# Varying a minibinder against an archaeal eRF1 domain-containing protein

The target is an eRF1 domain-containing protein from Hadesarchaea archaeon.

Target sequence: MEELVAGRGLATYGEREIRHSLELGAVELLLISEGIRKNRVTAKCQACGHELRETIEDVEKFKKQLPARECPSCGETRLSLVESKDVVQELLELADQFGAGAEFISTETEEGKQLLLAFKGLAALLRFRPAA

Starting binder: NFYWVKHNGEWIEFEADSPEEAKEAYLRFVRENGLEPSPEALMSLALLALIYRILAAARNNPKAFRRRRQ

Modelled complex:
């Protein structure tokens, strides 16, 4: 119950703004849709060393497409996956580190669907404004 | 209670008892000053109202929402 009551009417959305707010200790409660799939991947060209970074939903699909994909720097088809990070897991780790609560929101309700569709599945109640 | 609304990149504070009352105060503010409501402000108010509805619904129907406690 106590975690259901916000002390102030202040909220934000968007991964970048939420990450910033988490790192400042400004987040009281992080809301995460159960329907969000978000992975940050890094591929590296074996021919020229160029790194390609993308945020995607499906790592396995990305991996399957990678052998035919041309390096944007040199044109060779030598890209290989070198890193994959679950964005939701990263945000949960930041929330734990900086003392924010976290709640997963089902997509079975109209409200849960709206969080996913209108706010891309991420929102936060804030303790204070993270920037003036 | 105080609600913060982001209007064209700036945070504005409104005293209100709910997100719905804050929306009314914001719309009155823009009307009285001859302004147009900003998309940012409307989104901020929609987000606040949505968050409060999510939290209220979780209280009344916990199986519709999954929560993580530490």
């Amino acid at each position: 119950m106590e975690e259901l009551v916000a002390g102030r009417g202040l909220a934000t959305y968007g991964e970048r703004e939420i990450r910033h707010s988490l790192e400042l200790g400004a987040v009281e409660l992080l809301l995460i849709s159960e329907g969000i799939r978000k992975n940050r991947v890094t591929a590296k060209c074996q021919a020229c060393g160029h790194e390609l970074r993308e945020t995607i939903e499906d790592v396995e699909k990305f991996k399957k497409q990678l052998p035919a994909r041309e390096c944007p720097s040199c044109g060779e088809t030598r890209l290989s996956l070198v890193e994959s990070k679950d964005v939701v897991q990263e945000l949960l780790e930041l929330a734990d580190q900086f003392g924010a609560g976290a709640e997963f929101i089902s997509t079975e309700t109209e409200e849960g669907k709206q969080l996913l569709l209108a706010f891309k599945g991420l929102a936060a109640l804030l303790r204070f404004r993270p920037a003036a | 209670n105080f609600y913060w609304v982001k209007h064209n990149g700036e945070w504005i504070e409104f005293e209100a008892d709910s997100p719905e009352e804050a929306k009314e105060a914001y719309l009155r503010f823009v009307r009285e000053n001859g302004l147009e409501p900003s998309p940012e402000a409307l989104m901020s108010l929609a987000l606040l109202a949505l968050i409060y509805r999510i939290l209220a619904a979780a209280r009344n129907n916990p199986k519709a929402f999954r929560r993580r406690r530490q």

All structures and binding effects here come from computation, not from measurement.

## 1. What do F2→L, L48→A and R69→E do to the binder?

The variant is predicted to bind more weakly than the starting design, which remains the parent sequence. In the binder's second helix, L48 lies against target G9, L10 and A11, while the shorter alanine reaches only G9. On the first strand, positions 2 and 4 both lose backbone hydrogen bonds to target G9, so looser strand pairing may be the cost. Loop position 69 has no lasting contact either way.

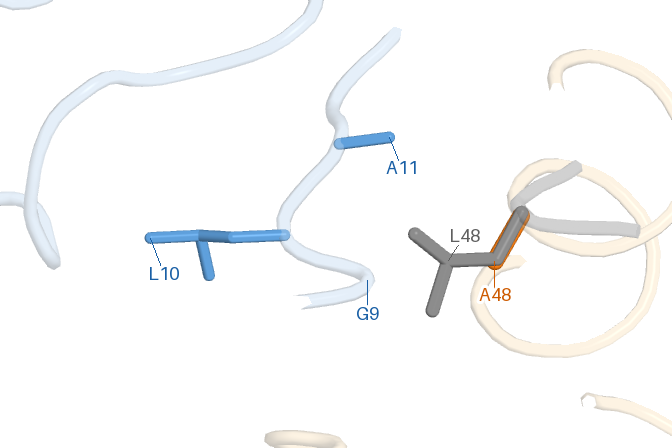
L48→A beside target G9, L10 and A11, with the old side chain gray, the new one orange and target residues blue. Each close-up shows one of several predicted models, with close polar atoms joined by dashes; the discussion ignores those that don't recur across predictions.

## 2. How does the binder fare with W4→R, I51→F and R67→H?

It comes out behind in the prediction, with no reliable placement on the target. In the parent sequence, W4 rests on target L10 and R129, helix residue I51 touches target L125, and loop residue R67 forms a salt bridge with target E103. An arginine at position 4 might repel that R129, but any of the changes could be responsible.

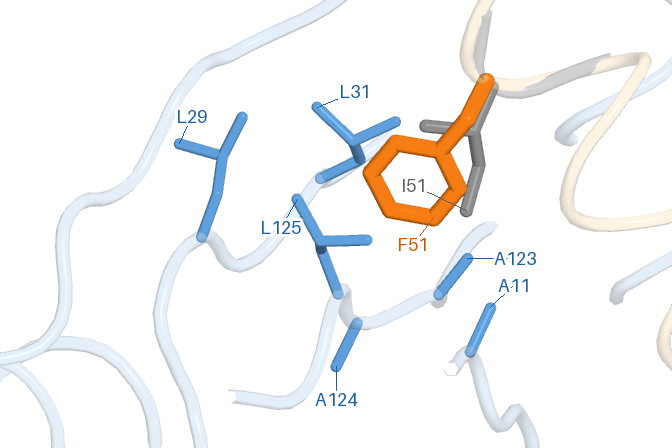
I51→F near target L29, L31 and L125.

## 3. What happens with Y3→S, R53→Q and L55→V?

Predicted binding is about the same, so the parent sequence stays. Serine keeps the strand's contact with target G9. In the second helix, glutamine gives up R53's salt bridge to target E111 and hydrogen bond to target Q114, while position 55 shifts from target L4 to M1 and V5. R53's polar contacts seem dispensable, unless gains elsewhere mask their loss.

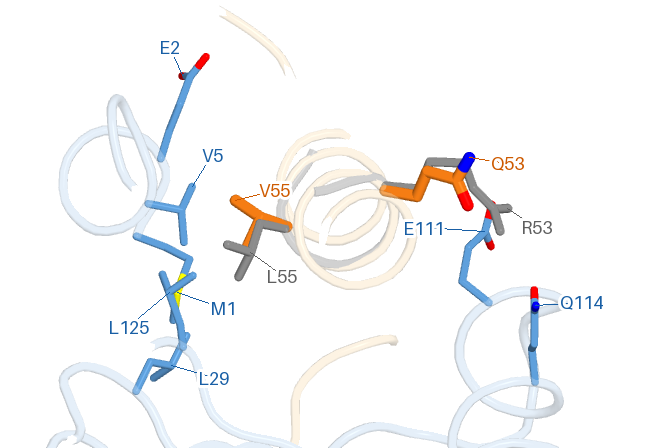
L55→V and R53→Q with target M1, V5, E111 and Q114.

## 4. What is the effect of I51→V, N60→H and A64→I?

This variant comes out ahead in the prediction and becomes the parent sequence. A64, in the binder's tail loop, only grazes the target, whereas isoleucine leans on target T109 and makes a backbone hydrogen bond to S106. V51 trades target L125 for L31, and position 60 stays clear of the interface. A better-anchored tail is a plausible explanation, though no change is tested alone.

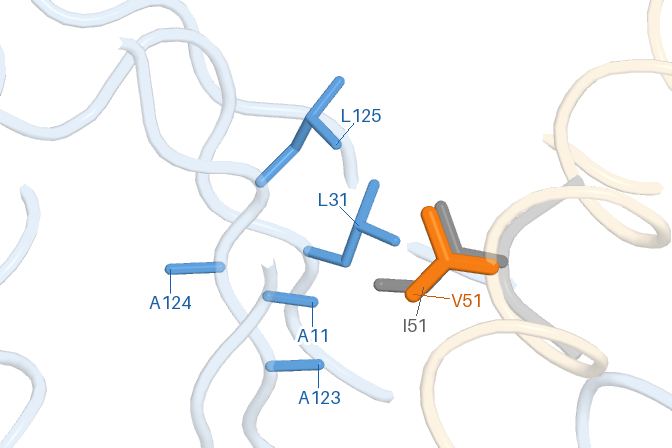
I51→V among target A11, L31 and L125.

## 5. Does I54→L alone make a difference?

The prediction hardly moves, and I54 is kept. This helix residue touches target I105 and E111, while leucine, the same size but branched differently, holds only E111. The I105 contact apparently can be spared here.

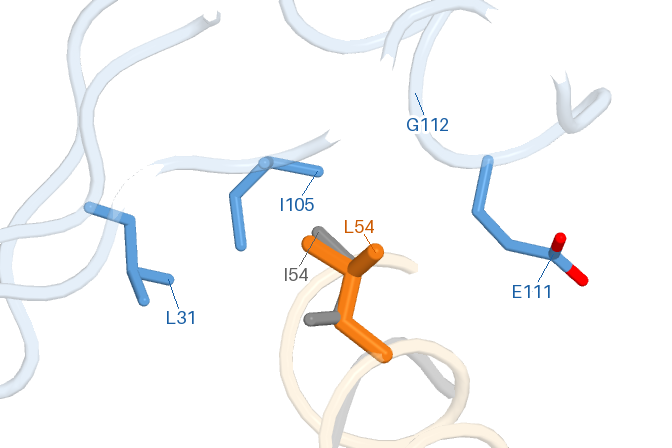
I54→L near target I105 and E111.

## 6. Where do M43→W, I54→V and R59→Q leave the design?

They put it behind in the prediction and are dropped. All sit in the second helix. Tryptophan keeps M43's contacts with target Y13 and F119 and adds A118, valine loses target I105, and position 59 only brushes the target before and after. Since leucine also lost I105 at no evident cost, the contacts do not explain this result.

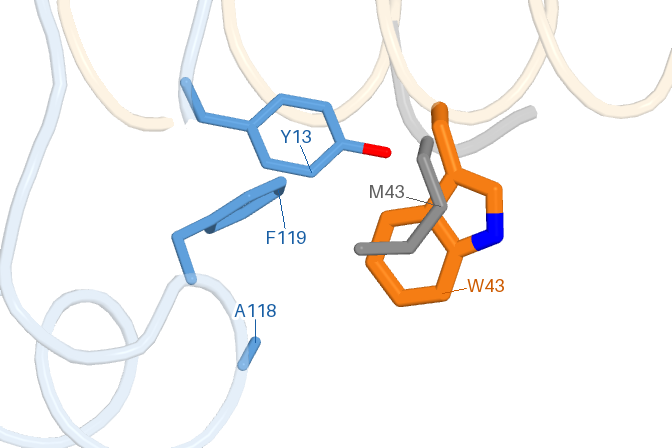
M43→W against target Y13, A118 and F119.

## 7. What follows from L47→H, Y52→Q and R59→W?

The variant falls far behind in the prediction, and its position on the target is uncertain. Binder Y52 and R59 scarcely meet the target, but L47, in the same helix, nestles among target A11, T12, Y13 and F119. A polar histidine in that largely nonpolar patch is the likeliest cause, though not a proven one.

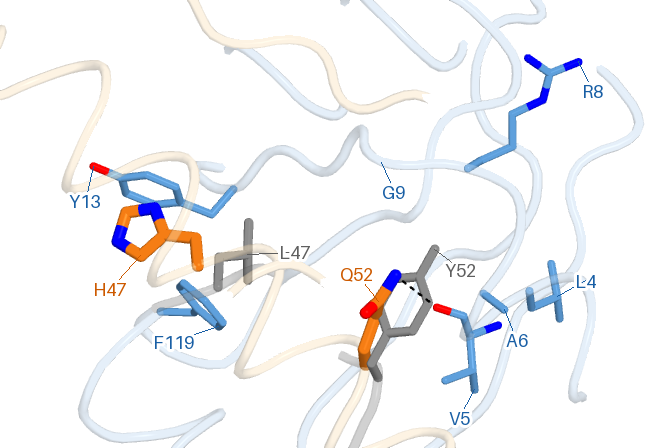
L47→H and Y52→Q with target R8, G9, Y13 and F119.

## 8. How do L48→W, I64→Y and F65→M compare?

They come out roughly level in the prediction and are not kept. Beyond leucine's contacts with target G9 and L10, W48 reaches V5, A11 and L125 and hydrogen-bonds to the G9 backbone. In the tail, Y64 keeps the backbone bond to target S106 and extends to E108, while M65 touches target E103 and I105 as phenylalanine did. More contact need not mean tighter predicted binding.

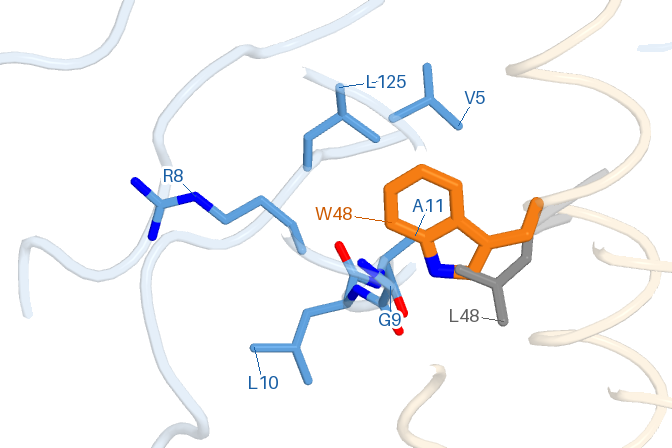
L48→W beside target V5, G9, L10, A11 and L125.

## 9. What do K6→D, L55→D and R66→K bring?

Binding is predicted to be weaker, so the parent sequence stands. Tail residue R66 forms salt bridges with target E34 and E108, and lysine retains only the latter. D55 gains a hydrogen bond to the backbone of target L4 but sits near the like-charged E3. Strand position 6 makes no sustained contact. Each change makes the binder less suited to acidic neighbors, which may explain the decline.

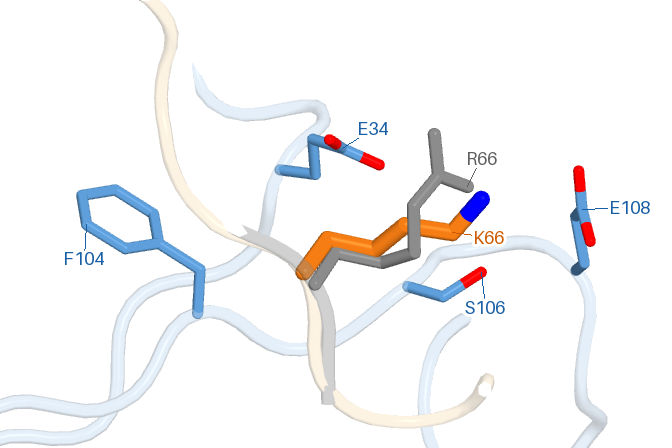
R66→K with target E34, F104, S106 and E108.

## 10. What comes of R53→N, I54→E and K63→Q?

This variant lands far behind in the prediction, with no dependable binding geometry. In the parent sequence, R53 touches target E111 and Q114, I54 lies on target I105 and E111, and tail residue K63 skims target S106. Glutamine was tolerated at 53, so suspicion falls on E54, which would put a negative charge beside the target's E111.

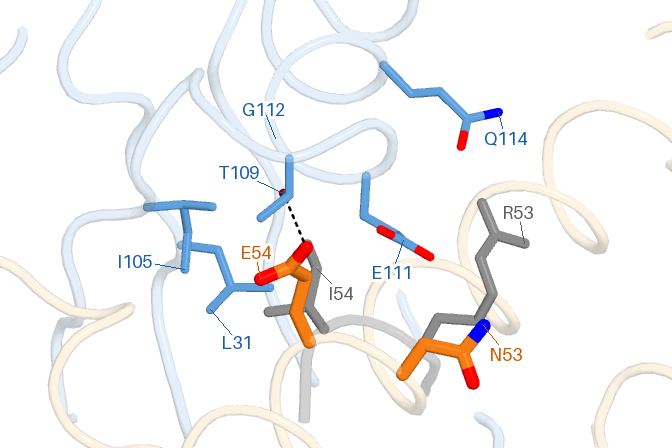
I54→E and R53→N near target I105, E111 and Q114.

## 11. How does the second helix respond to V51→Y, I54→T and L55→E?

Predicted binding is essentially unchanged, and the parent sequence is retained. Y51 spreads from target L31 onto L29 and L125, and E55 replaces glancing nonpolar contacts with a salt bridge to target R8. T54, however, draws back from target I105 and E111, so gains and losses may cancel. Evidently position 51 can accommodate an aromatic ring.

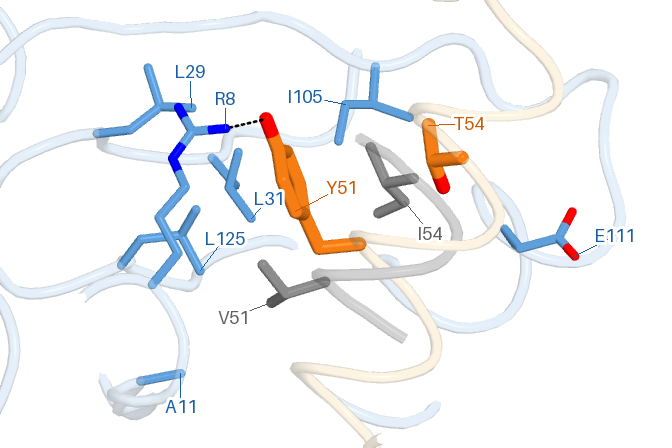
V51→Y and I54→T with target L29, L31, I105, E111 and L125.

## 12. What about Y3→D, L55→F and R68→L?

The combination is predicted to bind more weakly and is set aside. F55 settles on target M1, L4 and L29, and tail position 68 still touches target F104. But D3 only grazes target G9, and binder W4 loses its backbone hydrogen bond there. That bond also vanished in the first variant, again suggesting that strand pairing matters.

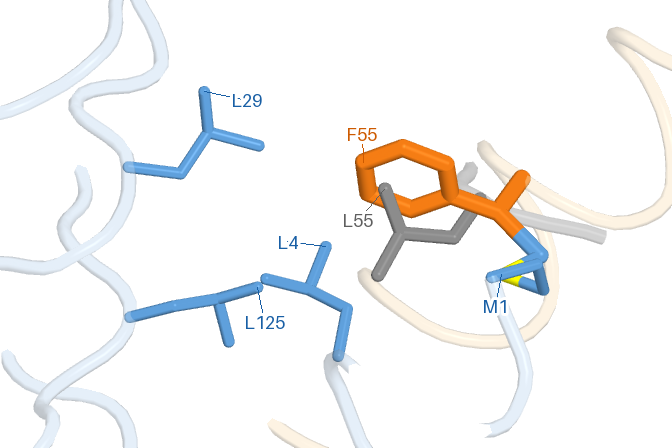
L55→F beside target M1, L4 and L29.

## 13. Do L47→Y, V51→T and R59→F shift the prediction?

Not appreciably, so none is carried forward. Y47 keeps target Y13 and F119, exchanges A11 and T12 for A123, and hydrogen-bonds to the F119 backbone. Further along the helix, T51 touches target L31 and L125, and F59 rests on target M1. Tyrosine's large ring may preserve the nonpolar packing that position 47 seems to need.

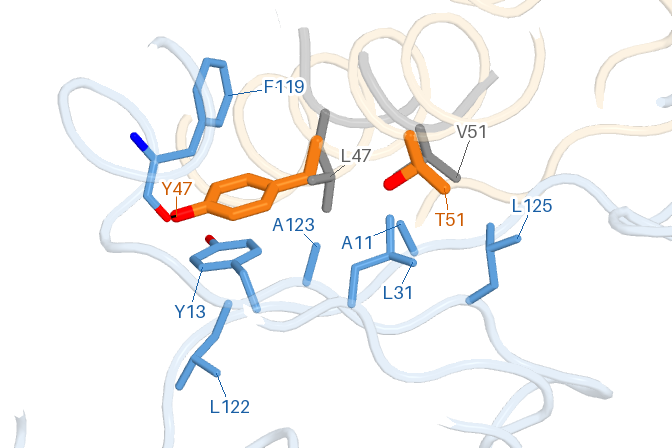
L47→Y and V51→T with target Y13, L31, F119, A123 and L125.

## 14. What does S44→I do by itself?

It is predicted to tighten binding and joins the parent sequence. Serine at this second-helix position has no persistent contact, whereas isoleucine meets target Y13, alongside binder M43 and L47. Binder R68 also picks up target L92. The gain belongs to this one change, probably because it covers more of the tyrosine with nonpolar surface.

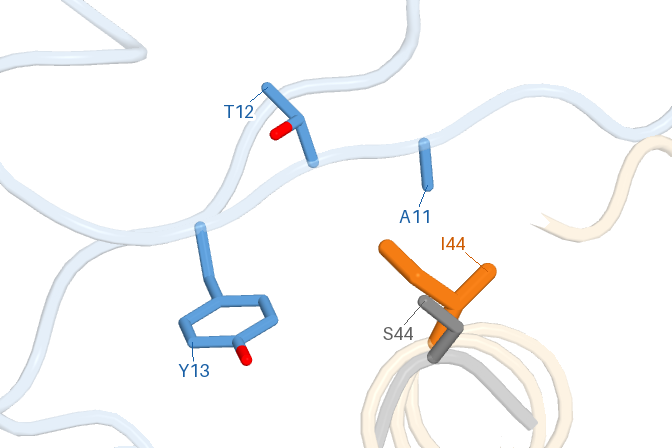
S44→I beside target A11, T12 and Y13.

## 15. What is the result of K6→R, P39→E and L55→F?

The variant comes out ahead in the prediction, and all three changes are kept. On the first strand, K6 only brushes target E17, while arginine forms a salt bridge with it. F55 turns a faint contact with target L125 into packing against M1, L4, V5 and L125. Helix position 39 stays off the interface. F55 also appeared in variant 12, which fell behind, so its effect may depend on the accompanying changes.

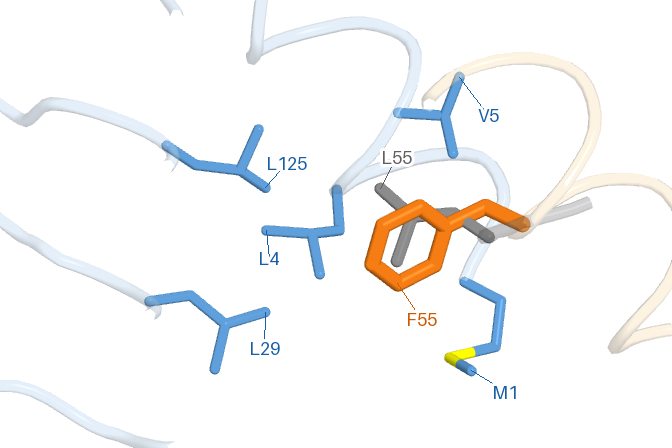
L55→F among target M1, L4, V5 and L125.

## 16. Does F2→P matter?

The prediction stays about even, and F2 remains. At this end of the first strand, phenylalanine makes only fleeting contact with target G9, and proline with G7, R8 and G9. There seems to be little to lose here.

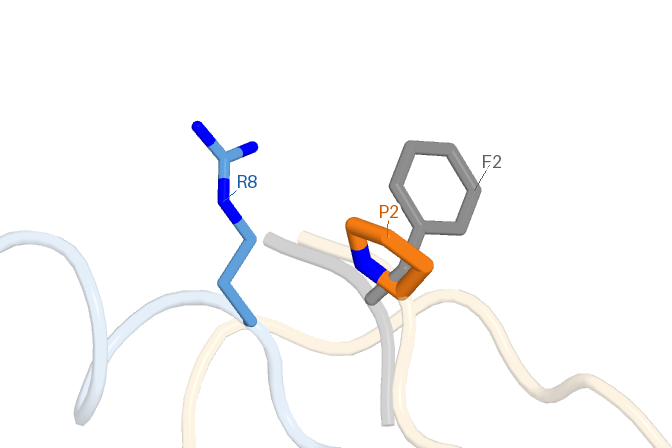
F2→P near target R8.

## What this target wants from a binder

The best design is variant 15, which comes out far ahead of the start in the prediction and has a confidently modelled interface. It carries K6→R, P39→E, S44→I, I51→V, L55→F, N60→H and A64→I.

Final binder: NFYWVRHNGEWIEFEADSPEEAKEAYLRFVRENGLEPSEEALMILALLALVYRIFAAARHNPKIFRRRRQ

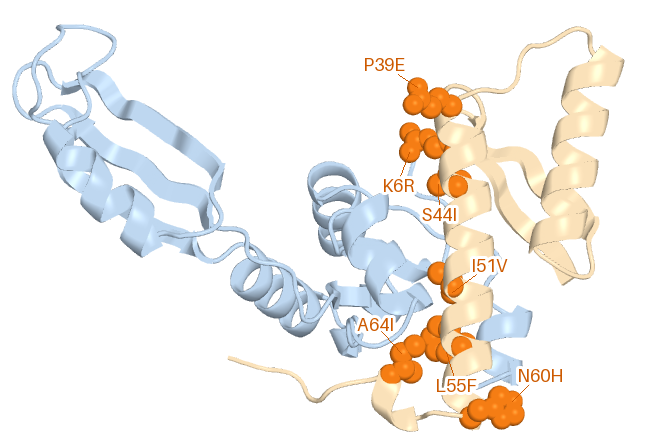
The final complex, with the target pale blue, the binder pale orange and side chains that differ from the start as orange spheres.

The predictions favor a largely nonpolar face on the second helix. Binder M43, I44, L47 and L50 cover the area around target Y13 and F119, with I44 the only gain traced to a single change. I54 sits by target I105 and E111, and F55 covers target M1, L4, V5 and L125. Position 51 tolerates several sizes, and extra bulk at 48 brings no clear benefit.

On either side, the favored design pairs backbone with backbone: binder W4 with target G9, and binder I64 and R66 with target S106 and F104. Arginines at 6 and 66 meet the target's acidic E17, E34 and E108.

The predictions argue against loosening the W4 pairing, and against histidine at 47, glutamate at 54 or aspartate at 55, although each of these warnings comes from variants with several changes.